Side-chain edits in a nanobody modelled against lipoprotein LpqN

The target was lipoprotein LpqN from Cellulomonas, or possibly one domain of it: MTRTVRFPSDAFPAFPAIELDHPQGWAPGAGVGVVLAVTKRVAPRTFQPLVGVSVARFAPGYTLQDAIDTVLASVAPLAQYSELGRADLDVLGLPGFRIEGAFVHPQVGGLVQAARITVVDHGSAVDFVQITGTCTAVQAKGTLDEIRSIQASARLG

The starting nanobody, numbered sequentially rather than by an antibody scheme, was: QVQLVESGGGLVQAGGSLRLSCAASERTFRYYDMGWFRQAPGKEREFVAAIGWSGGSTDYADSVKGRFTISRDNNKNTISLQMNSLKPEDTAVYYCAARHRLLQSYDPRTYEHWGQGTQVTVSS

Modelled complex:
Amino acid sequence: MTRTVRFPSDAFPAFPAIELDHPQGWAPGAGVGVVLAVTKRVAPRTFQPLVGVSVARFAPGYTLQDAIDTVLASVAPLAQYSELGRADLDVLGLPGFRIEGAFVHPQVGGLVQAARITVVDHGSAVDFVQITGTCTAVQAKGTLDEIRSIQASARLG
Amino acid sequence: QVQLVESGGGLVQAGGSLRLSCAASERTFRYYDMGWFRQAPGKEREFVAAIGWSGGSTDYADSVKGRFTISRDNNKNTISLQMNSLKPEDTAVYYCAARHRLLQSYDPRTYEHWGQGTQVTVSS
Repeated sequence: MTRTVRFPSDAFPAFPAIELDHPQGWAPGAGVGVVLAVTKRVAPRTFQPLVGVSVARFAPGYTLQDAIDTVLASVAPLAQYSELGRADLDVLGLPGFRIEGAFVHPQVGGLVQAARITVVDHGSAVDFVQITGTCTAVQAKGTLDEIRSIQASARLG
Repeated sequence: QVQLVESGGGLVQAGGSLRLSCAASERTFRYYDMGWFRQAPGKEREFVAAIGWSGGSTDYADSVKGRFTISRDNNKNTISLQMNSLKPEDTAVYYCAARHRLLQSYDPRTYEHWGQGTQVTVSS
């Protein structure tokens, strides 16, 4: 007897459809571990700011608090990490969380990273969605607000 | 402090295979993006393969696509590089590297932690 499994299906739901807006000076880009990304045009030997969306799938019962714990644990080993702020807020129109921090990269120098997260519960699976933007500390004056605007534009399509 | 240790290098004839392994010292490793780089004598370190922290996203340099496979096992805190159909031009010291998620190109300068390297030599 032959059996069939299908993606997408009720047991294996489609990944969330996600849209971002971006200002002039940014363009669609690529990155490791992202389903969607935009990058800022910069001079060739300059750190290139990026905002990317990653999706990780978990079994039923995975919660926003689990996702928050994951993000907080991920920043703990960063050199000279200094949290700039955190808040609960809607992400993709769902309960979510944001955290922004600065740290020192051994080769690049000072970096600022902004993360916004939520979970999309499909019933049969839960998707952890993270929208992460990174720029250098020097770039932050002109770029961090752009990153925040791109993150705030994120929505389910 | 994350420490990365490569193993599995050696001498192999062209057309042969090797499997490299990289062990990480800490469980926070599971939150890092990982990659393999290589450096031949007199050349700059170049990207070989990358794998995202969740294990679902991989990428490869054009020169190794279809021949090399990167994988990770977060329960064992390891990543591996299966290298098939090896060529003399694959001869290099291979380095395991880790970075916090910068969502950036595979520029070696964006990687925070590096192993000491393992030599792979492919004879004709």

All structures and binding effects described here were computed, and none was measured experimentally.

Round 1 tested Tyr106His in the binder's CDR3, where the tyrosine lay against target Val32. The edit was predicted to be tolerated, with no gain, and the starting design remained the parent. Histidine kept the Val32 contact, so the smaller ring apparently served equally well. Elsewhere, binder Arg109 gained a hydrogen bond to the backbone of target Arg45.

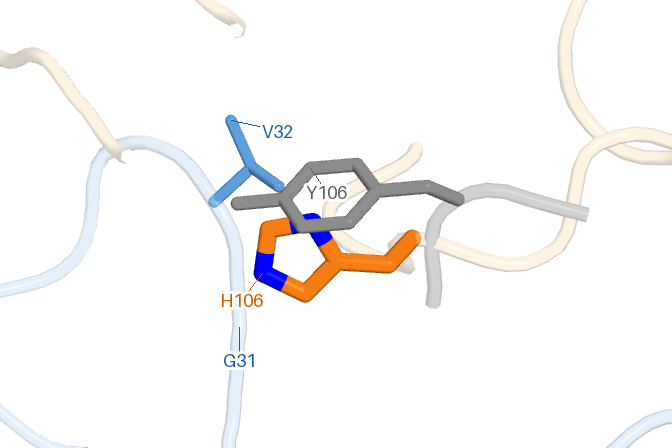
Tyr106His beside target Gly31 and Val32, with the old side chain gray, the new one orange and target residues blue. Each close-up shows one of several predicted models, with close polar atoms joined by dashes; the text follows the consensus of the predictions, so the two can differ.

In round 2, Leu103Lys replaced a CDR3 leucine that only grazed target Leu50. Predicted affinity fell, and the edit was dropped. The variant could not be placed reliably on the target, but a charged amine would plausibly be ill suited to these largely nonpolar surroundings.

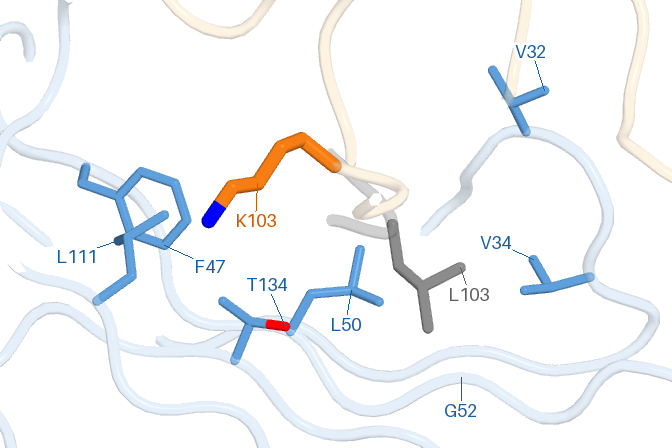
Leu103Lys, laid onto the parent's pose, with target Val32, Phe47, Leu50, Leu111 and Thr134.

Round 3 introduced Asp33Met in CDR1, at an aspartate in marginal contact with target Val32. This was predicted to impair binding and was not kept. No dependable binding arrangement emerged, and the aspartate's faint contact did not explain the loss.

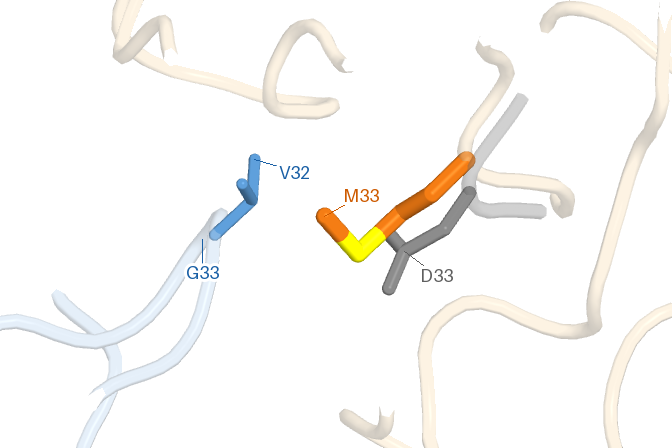
Asp33Met near target Val32 and Gly33.

The edit in round 4 was Gln104Arg, at a CDR3 glutamine resting on target Phe47 and Gln48. Predicted affinity was lower, so the glutamine stayed. The modelled complex was too uncertain to assign new contacts, though arginine's extra length or its charge may have been hard to accommodate.

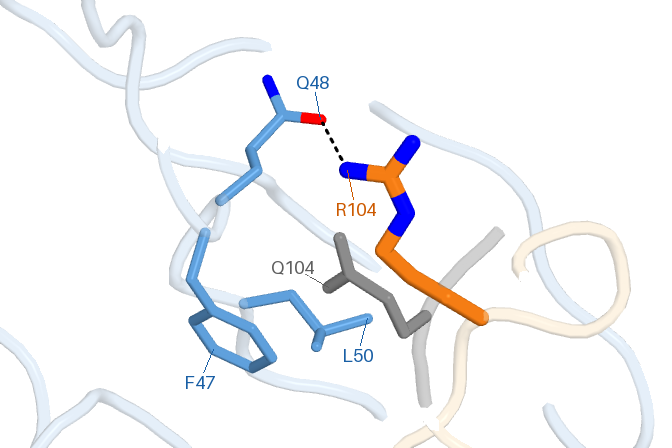
Gln104Arg with target Phe47, Gln48 and Leu50.

Round 5 examined Tyr31Arg in CDR1, where the tyrosine covered Thr70, Ala73 and Ser74 on a target helix. The edit was predicted to be damaging and was discarded. The variant's position on the target was unresolved. A flexible, charged chain was probably a poor substitute for a flat ring lying across these small residues.

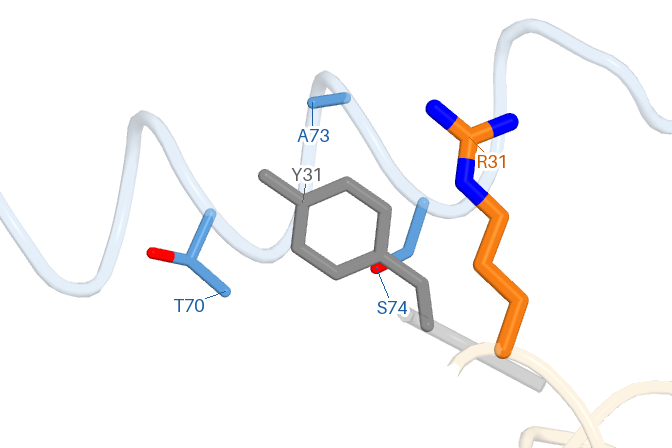
Tyr31Arg at target Thr70, Ala73 and Ser74.

In round 6, Arg101Phe replaced a CDR3 arginine whose backbone was hydrogen-bonded to target Gln113. Predicted affinity rose sharply, and this variant became the parent. The phenylalanine ring settled between the target's helix (Thr70, Val71 and Ser74) and its strand residues Phe128 and Gln130, while its backbone now bonded to Gln130. Binder Trp53 also reached target Phe58, and binder Arg99 and His100 gained hydrogen bonds to the target's Val32 backbone and Ser74, respectively. The ring likely filled a partly hydrophobic site that arginine had left unused, reseating the neighbouring loop residues as it did so.

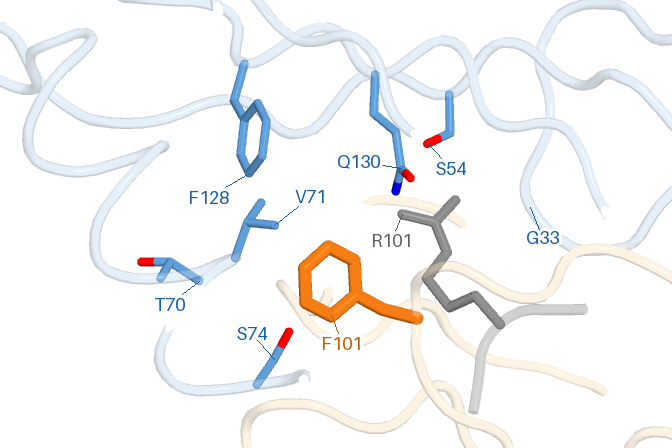
Arg101Phe among target Thr70, Val71, Ser74, Phe128 and Gln130.

Round 7 tested Ser54Asn in CDR2, where the binder's serine just brushed target Ala56. Predicted affinity was essentially unchanged, and the parent was retained. Asparagine came near target Ala56, Arg57 and Phe58 without engaging any of them firmly, which suggested a peripheral position.

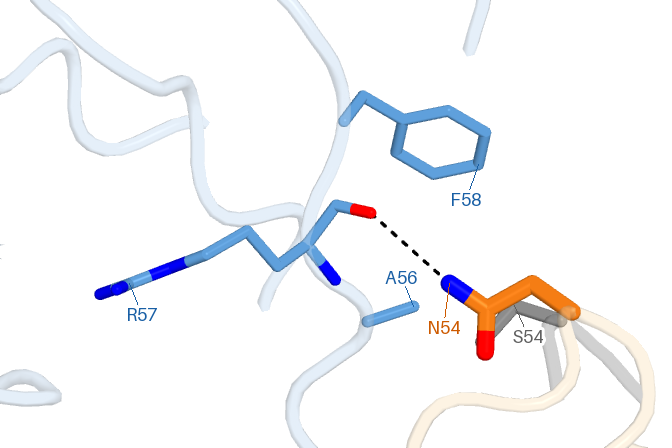
Binder edit Ser54Asn near target Ala56, Arg57 and Phe58.

Round 8 applied Tyr31Phe to the binder ring that still lay over target Thr70, Ala73 and Ser74. The edit was predicted to be tolerated but offered no advantage, so it was not adopted. Phenylalanine touched the same residues, implying that the tyrosine hydroxyl contributed little.

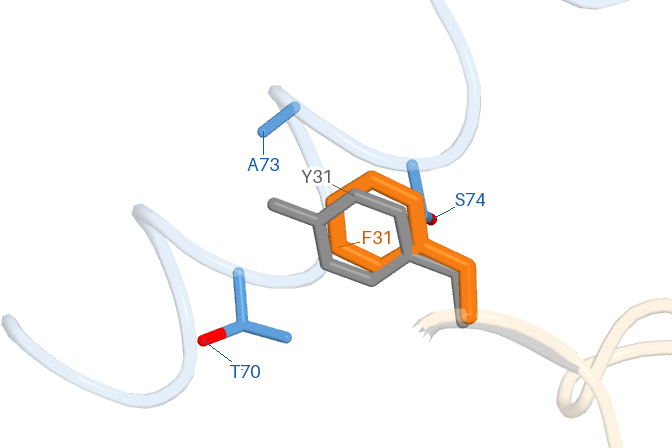
Tyr31Phe at target Thr70, Ala73 and Ser74.

In round 9, the same tyrosine on the target helix underwent the edit Tyr31Asp. Predicted affinity decreased steeply, and tyrosine was kept. No trustworthy model of the complex was obtained. With both arginine and aspartate faring poorly, the likely problem was exchanging a broad ring for a charged group of either sign.

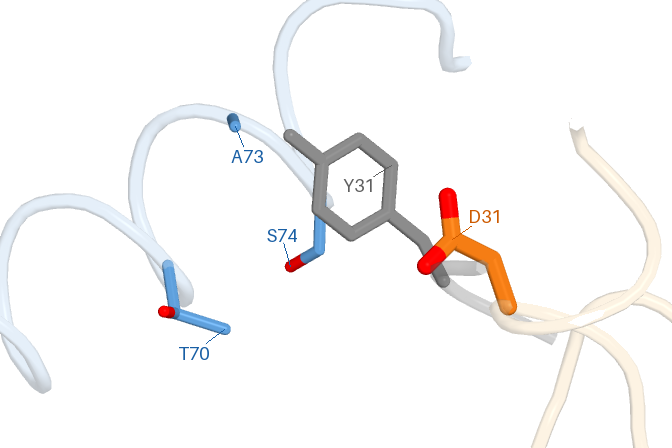
Tyr31Asp at target Thr70, Ala73 and Ser74.

Round 10 introduced Leu102Pro in CDR3, where the leucine leaned on target Gln113. This was predicted to be severely damaging and was rejected. The variant found no well-defined placement. Proline lacks an amide hydrogen and restricts the backbone, so it may have distorted the loop immediately beside binder Phe101.

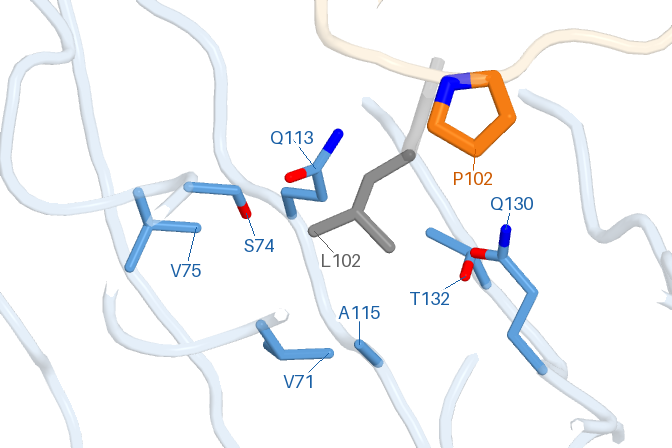
Leu102Pro, laid onto the parent's pose, with target Val71, Val75, Gln113, Ala115 and Gln130.

The edit in round 11 was Tyr111Phe, at a CDR3 tyrosine only loosely touching target Val32, His105 and Gln107. Predicted affinity held about level, and the parent stood. Phenylalanine stayed near His105 and Gln107 but no longer reached Val32. Binder Ala50 and Thr110 gained contacts with target Val32 and Phe47, respectively, and binder Gln104 bonded to target Gln130, all without net benefit. The hydroxyl appeared dispensable.

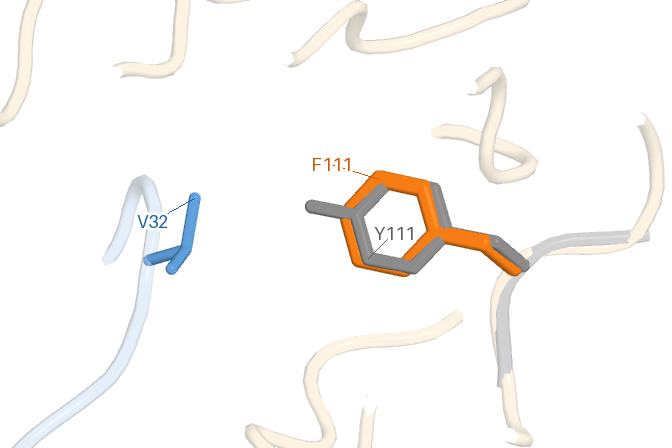
Binder edit Tyr111Phe near target Val32.

Round 12 examined Leu102Ile, exchanging the leucine against target Gln113 for its isomer. Predicted affinity was much lower, so leucine remained. Isoleucine still met Gln113, but binder Phe101 lost target Val71 and Phe128, and binder Tyr31 lost target Thr70. Branching next to the backbone probably displaced the adjacent ring from its site. Like the proline result, this pointed to a position sensitive to local shape.

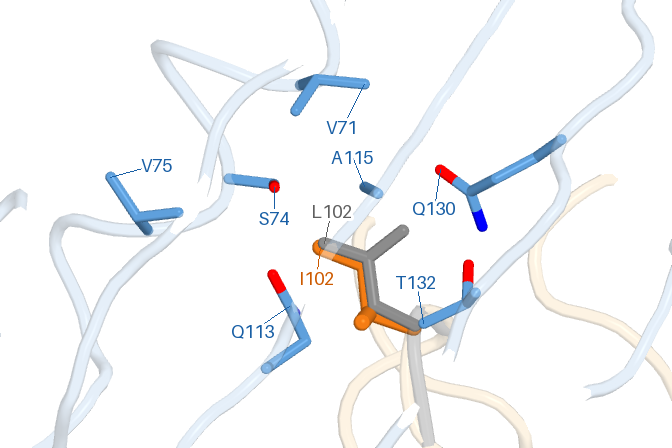
Leu102Ile with target Val71, Val75, Gln113, Ala115 and Gln130.

In round 13, Leu103Gly removed a binder side chain that in the current parent sat against target Thr134. The edit was predicted to impair binding greatly and was set aside. The binding geometry became uncertain. Glycine would give up nonpolar contact and loosen the loop, and together with the lysine result this suggested a need for hydrophobic bulk.

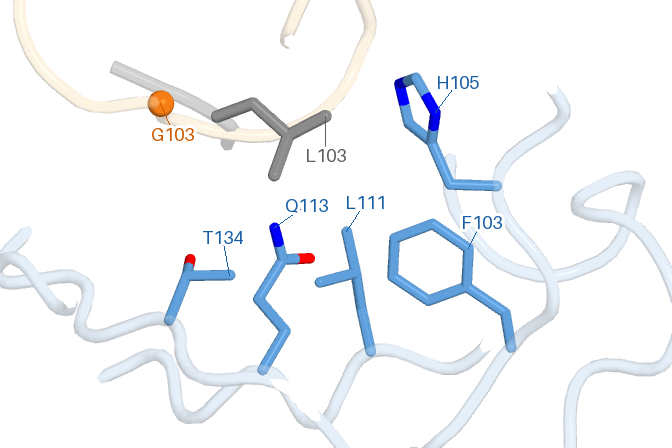
Leu103Gly, laid onto the parent's pose, with target Phe103, His105, Leu111, Gln113 and Thr134.

Round 14 tested Tyr106Val, at a binder tyrosine now lying along target Ala30, Gly31 and Val32. Predicted affinity increased, and the variant became the new parent. Valine itself made only light contact with target Ala30, Gln48 and Leu50, but binder Leu103 gained target Phe103 and binder Thr110 gained target Phe47. Removing the ring may have let CDR3 settle more closely elsewhere. Histidine, neutral in the starting design, had retained both a ring and the Val32 contact.

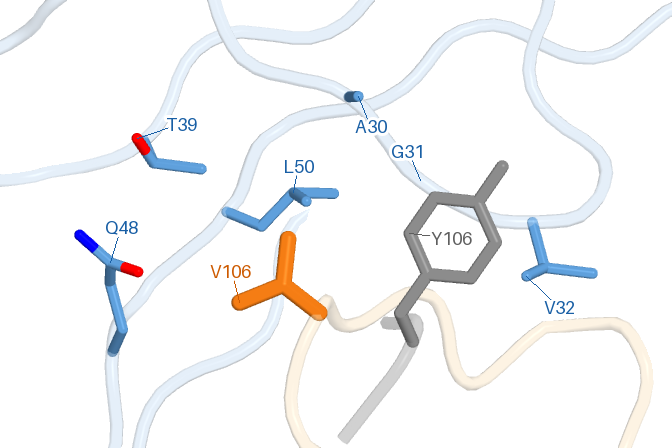
Tyr106Val with target Ala30, Gly31, Val32, Gln48 and Leu50.

Round 15 introduced Gln104Tyr. The binder's glutamine by then contacted target Val34 and Gly52 and was hydrogen-bonded to target Ser54. Predicted affinity fell, and the edit was not carried forward. Tyrosine kept those interactions and added target Leu50, Thr132 and a backbone-to-backbone bond with Val32, while binder Arg99 and Val106 gained contacts with target Val32 and Gly31, respectively. However, Arg99 lost its hydrogen bond to the Val32 backbone, binder framework residue Phe47 left Val32, and binder Phe101 left target Phe128. As may have happened with arginine, the larger side chain seemed to fit only at its neighbours' expense.

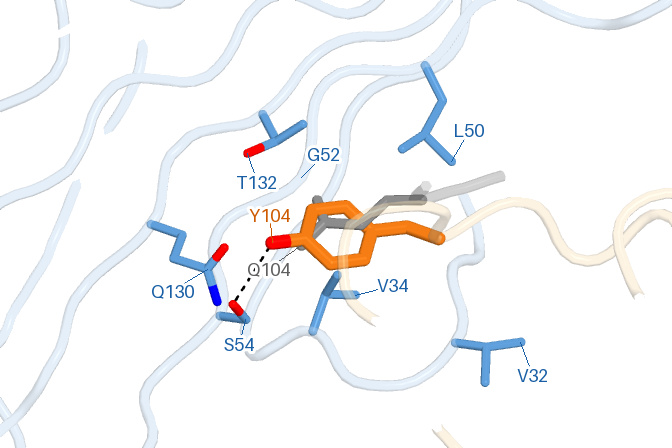
Gln104Tyr among target Val32, Val34, Leu50, Gly52, Ser54 and Thr132.

In round 16, Tyr31Trp enlarged the binder ring lying on target Thr70, Ala73 and Ser74. Predicted affinity was about the same, and the parent was unchanged. Tryptophan kept Ala73 and Ser74 but not Thr70, and binder Phe101 lost its packing against target Gln130. The helix apparently accepted different aromatic rings without rewarding extra size.

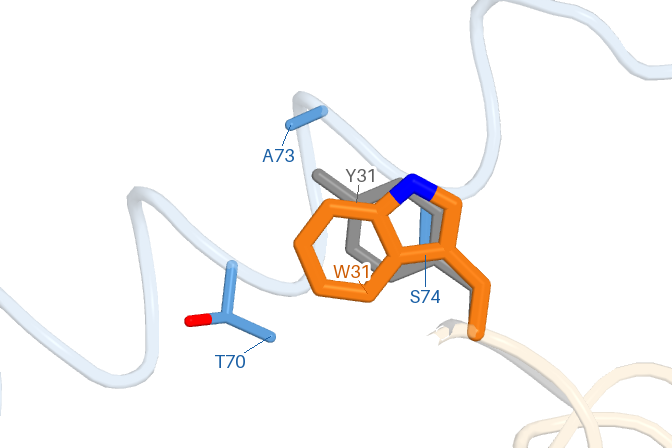
Tyr31Trp at target Thr70, Ala73 and Ser74.

The best design overall carried Arg101Phe and Tyr106Val. Its interface was modelled with confidence, and its predicted affinity was far higher than that of the starting nanobody.

Its sequence was: QVQLVESGGGLVQAGGSLRLSCAASERTFRYYDMGWFRQAPGKEREFVAAIGWSGGSTDYADSVKGRFTISRDNNKNTISLQMNSLKPEDTAVYYCAARHFLLQSVDPRTYEHWGQGTQVTVSS

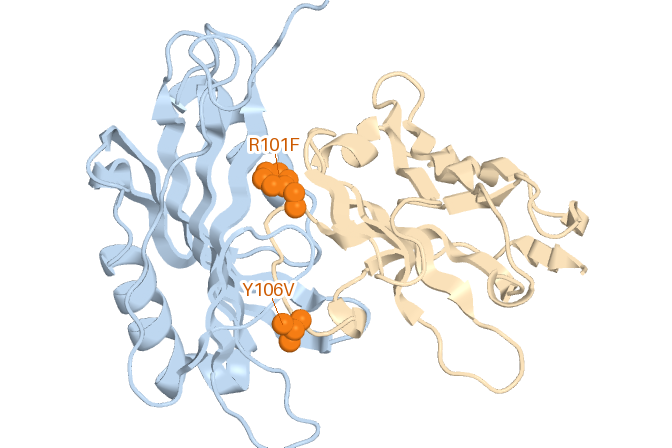
The final complex, with the target pale blue, the binder pale orange and the side chains that differ from the start as orange spheres.

For this target, the predictions favored an interface centred on CDR3. Binder position 101 was best served by phenylalanine, lodged between the target helix and Phe128 and Gln130. Beside it, leucine was preferred at 102, against target Gln113, and at 103, against target Phe103, Leu111 and Thr134. Glutamine suited 104, where it bonded to target Ser54, and compact valine outperformed tyrosine at 106. In CDR1, position 31 favored an aromatic ring on the helix, with tyrosine, phenylalanine and tryptophan about equal. Binder Trp53, Asp59, Arg99, His100 and residues 110 to 112 supplied further contacts, although of these only 111 was varied.

The predictions disfavored charge at binder position 31, methionine in place of Asp33, proline or isoleucine at 102, lysine or glycine at 103, and the larger arginine or tyrosine at 104. Conservative edits at 54 and 111 made little difference. Added contacts did not by themselves raise predicted affinity, and both edits that drew binder Phe101 away from target Phe128 lowered it.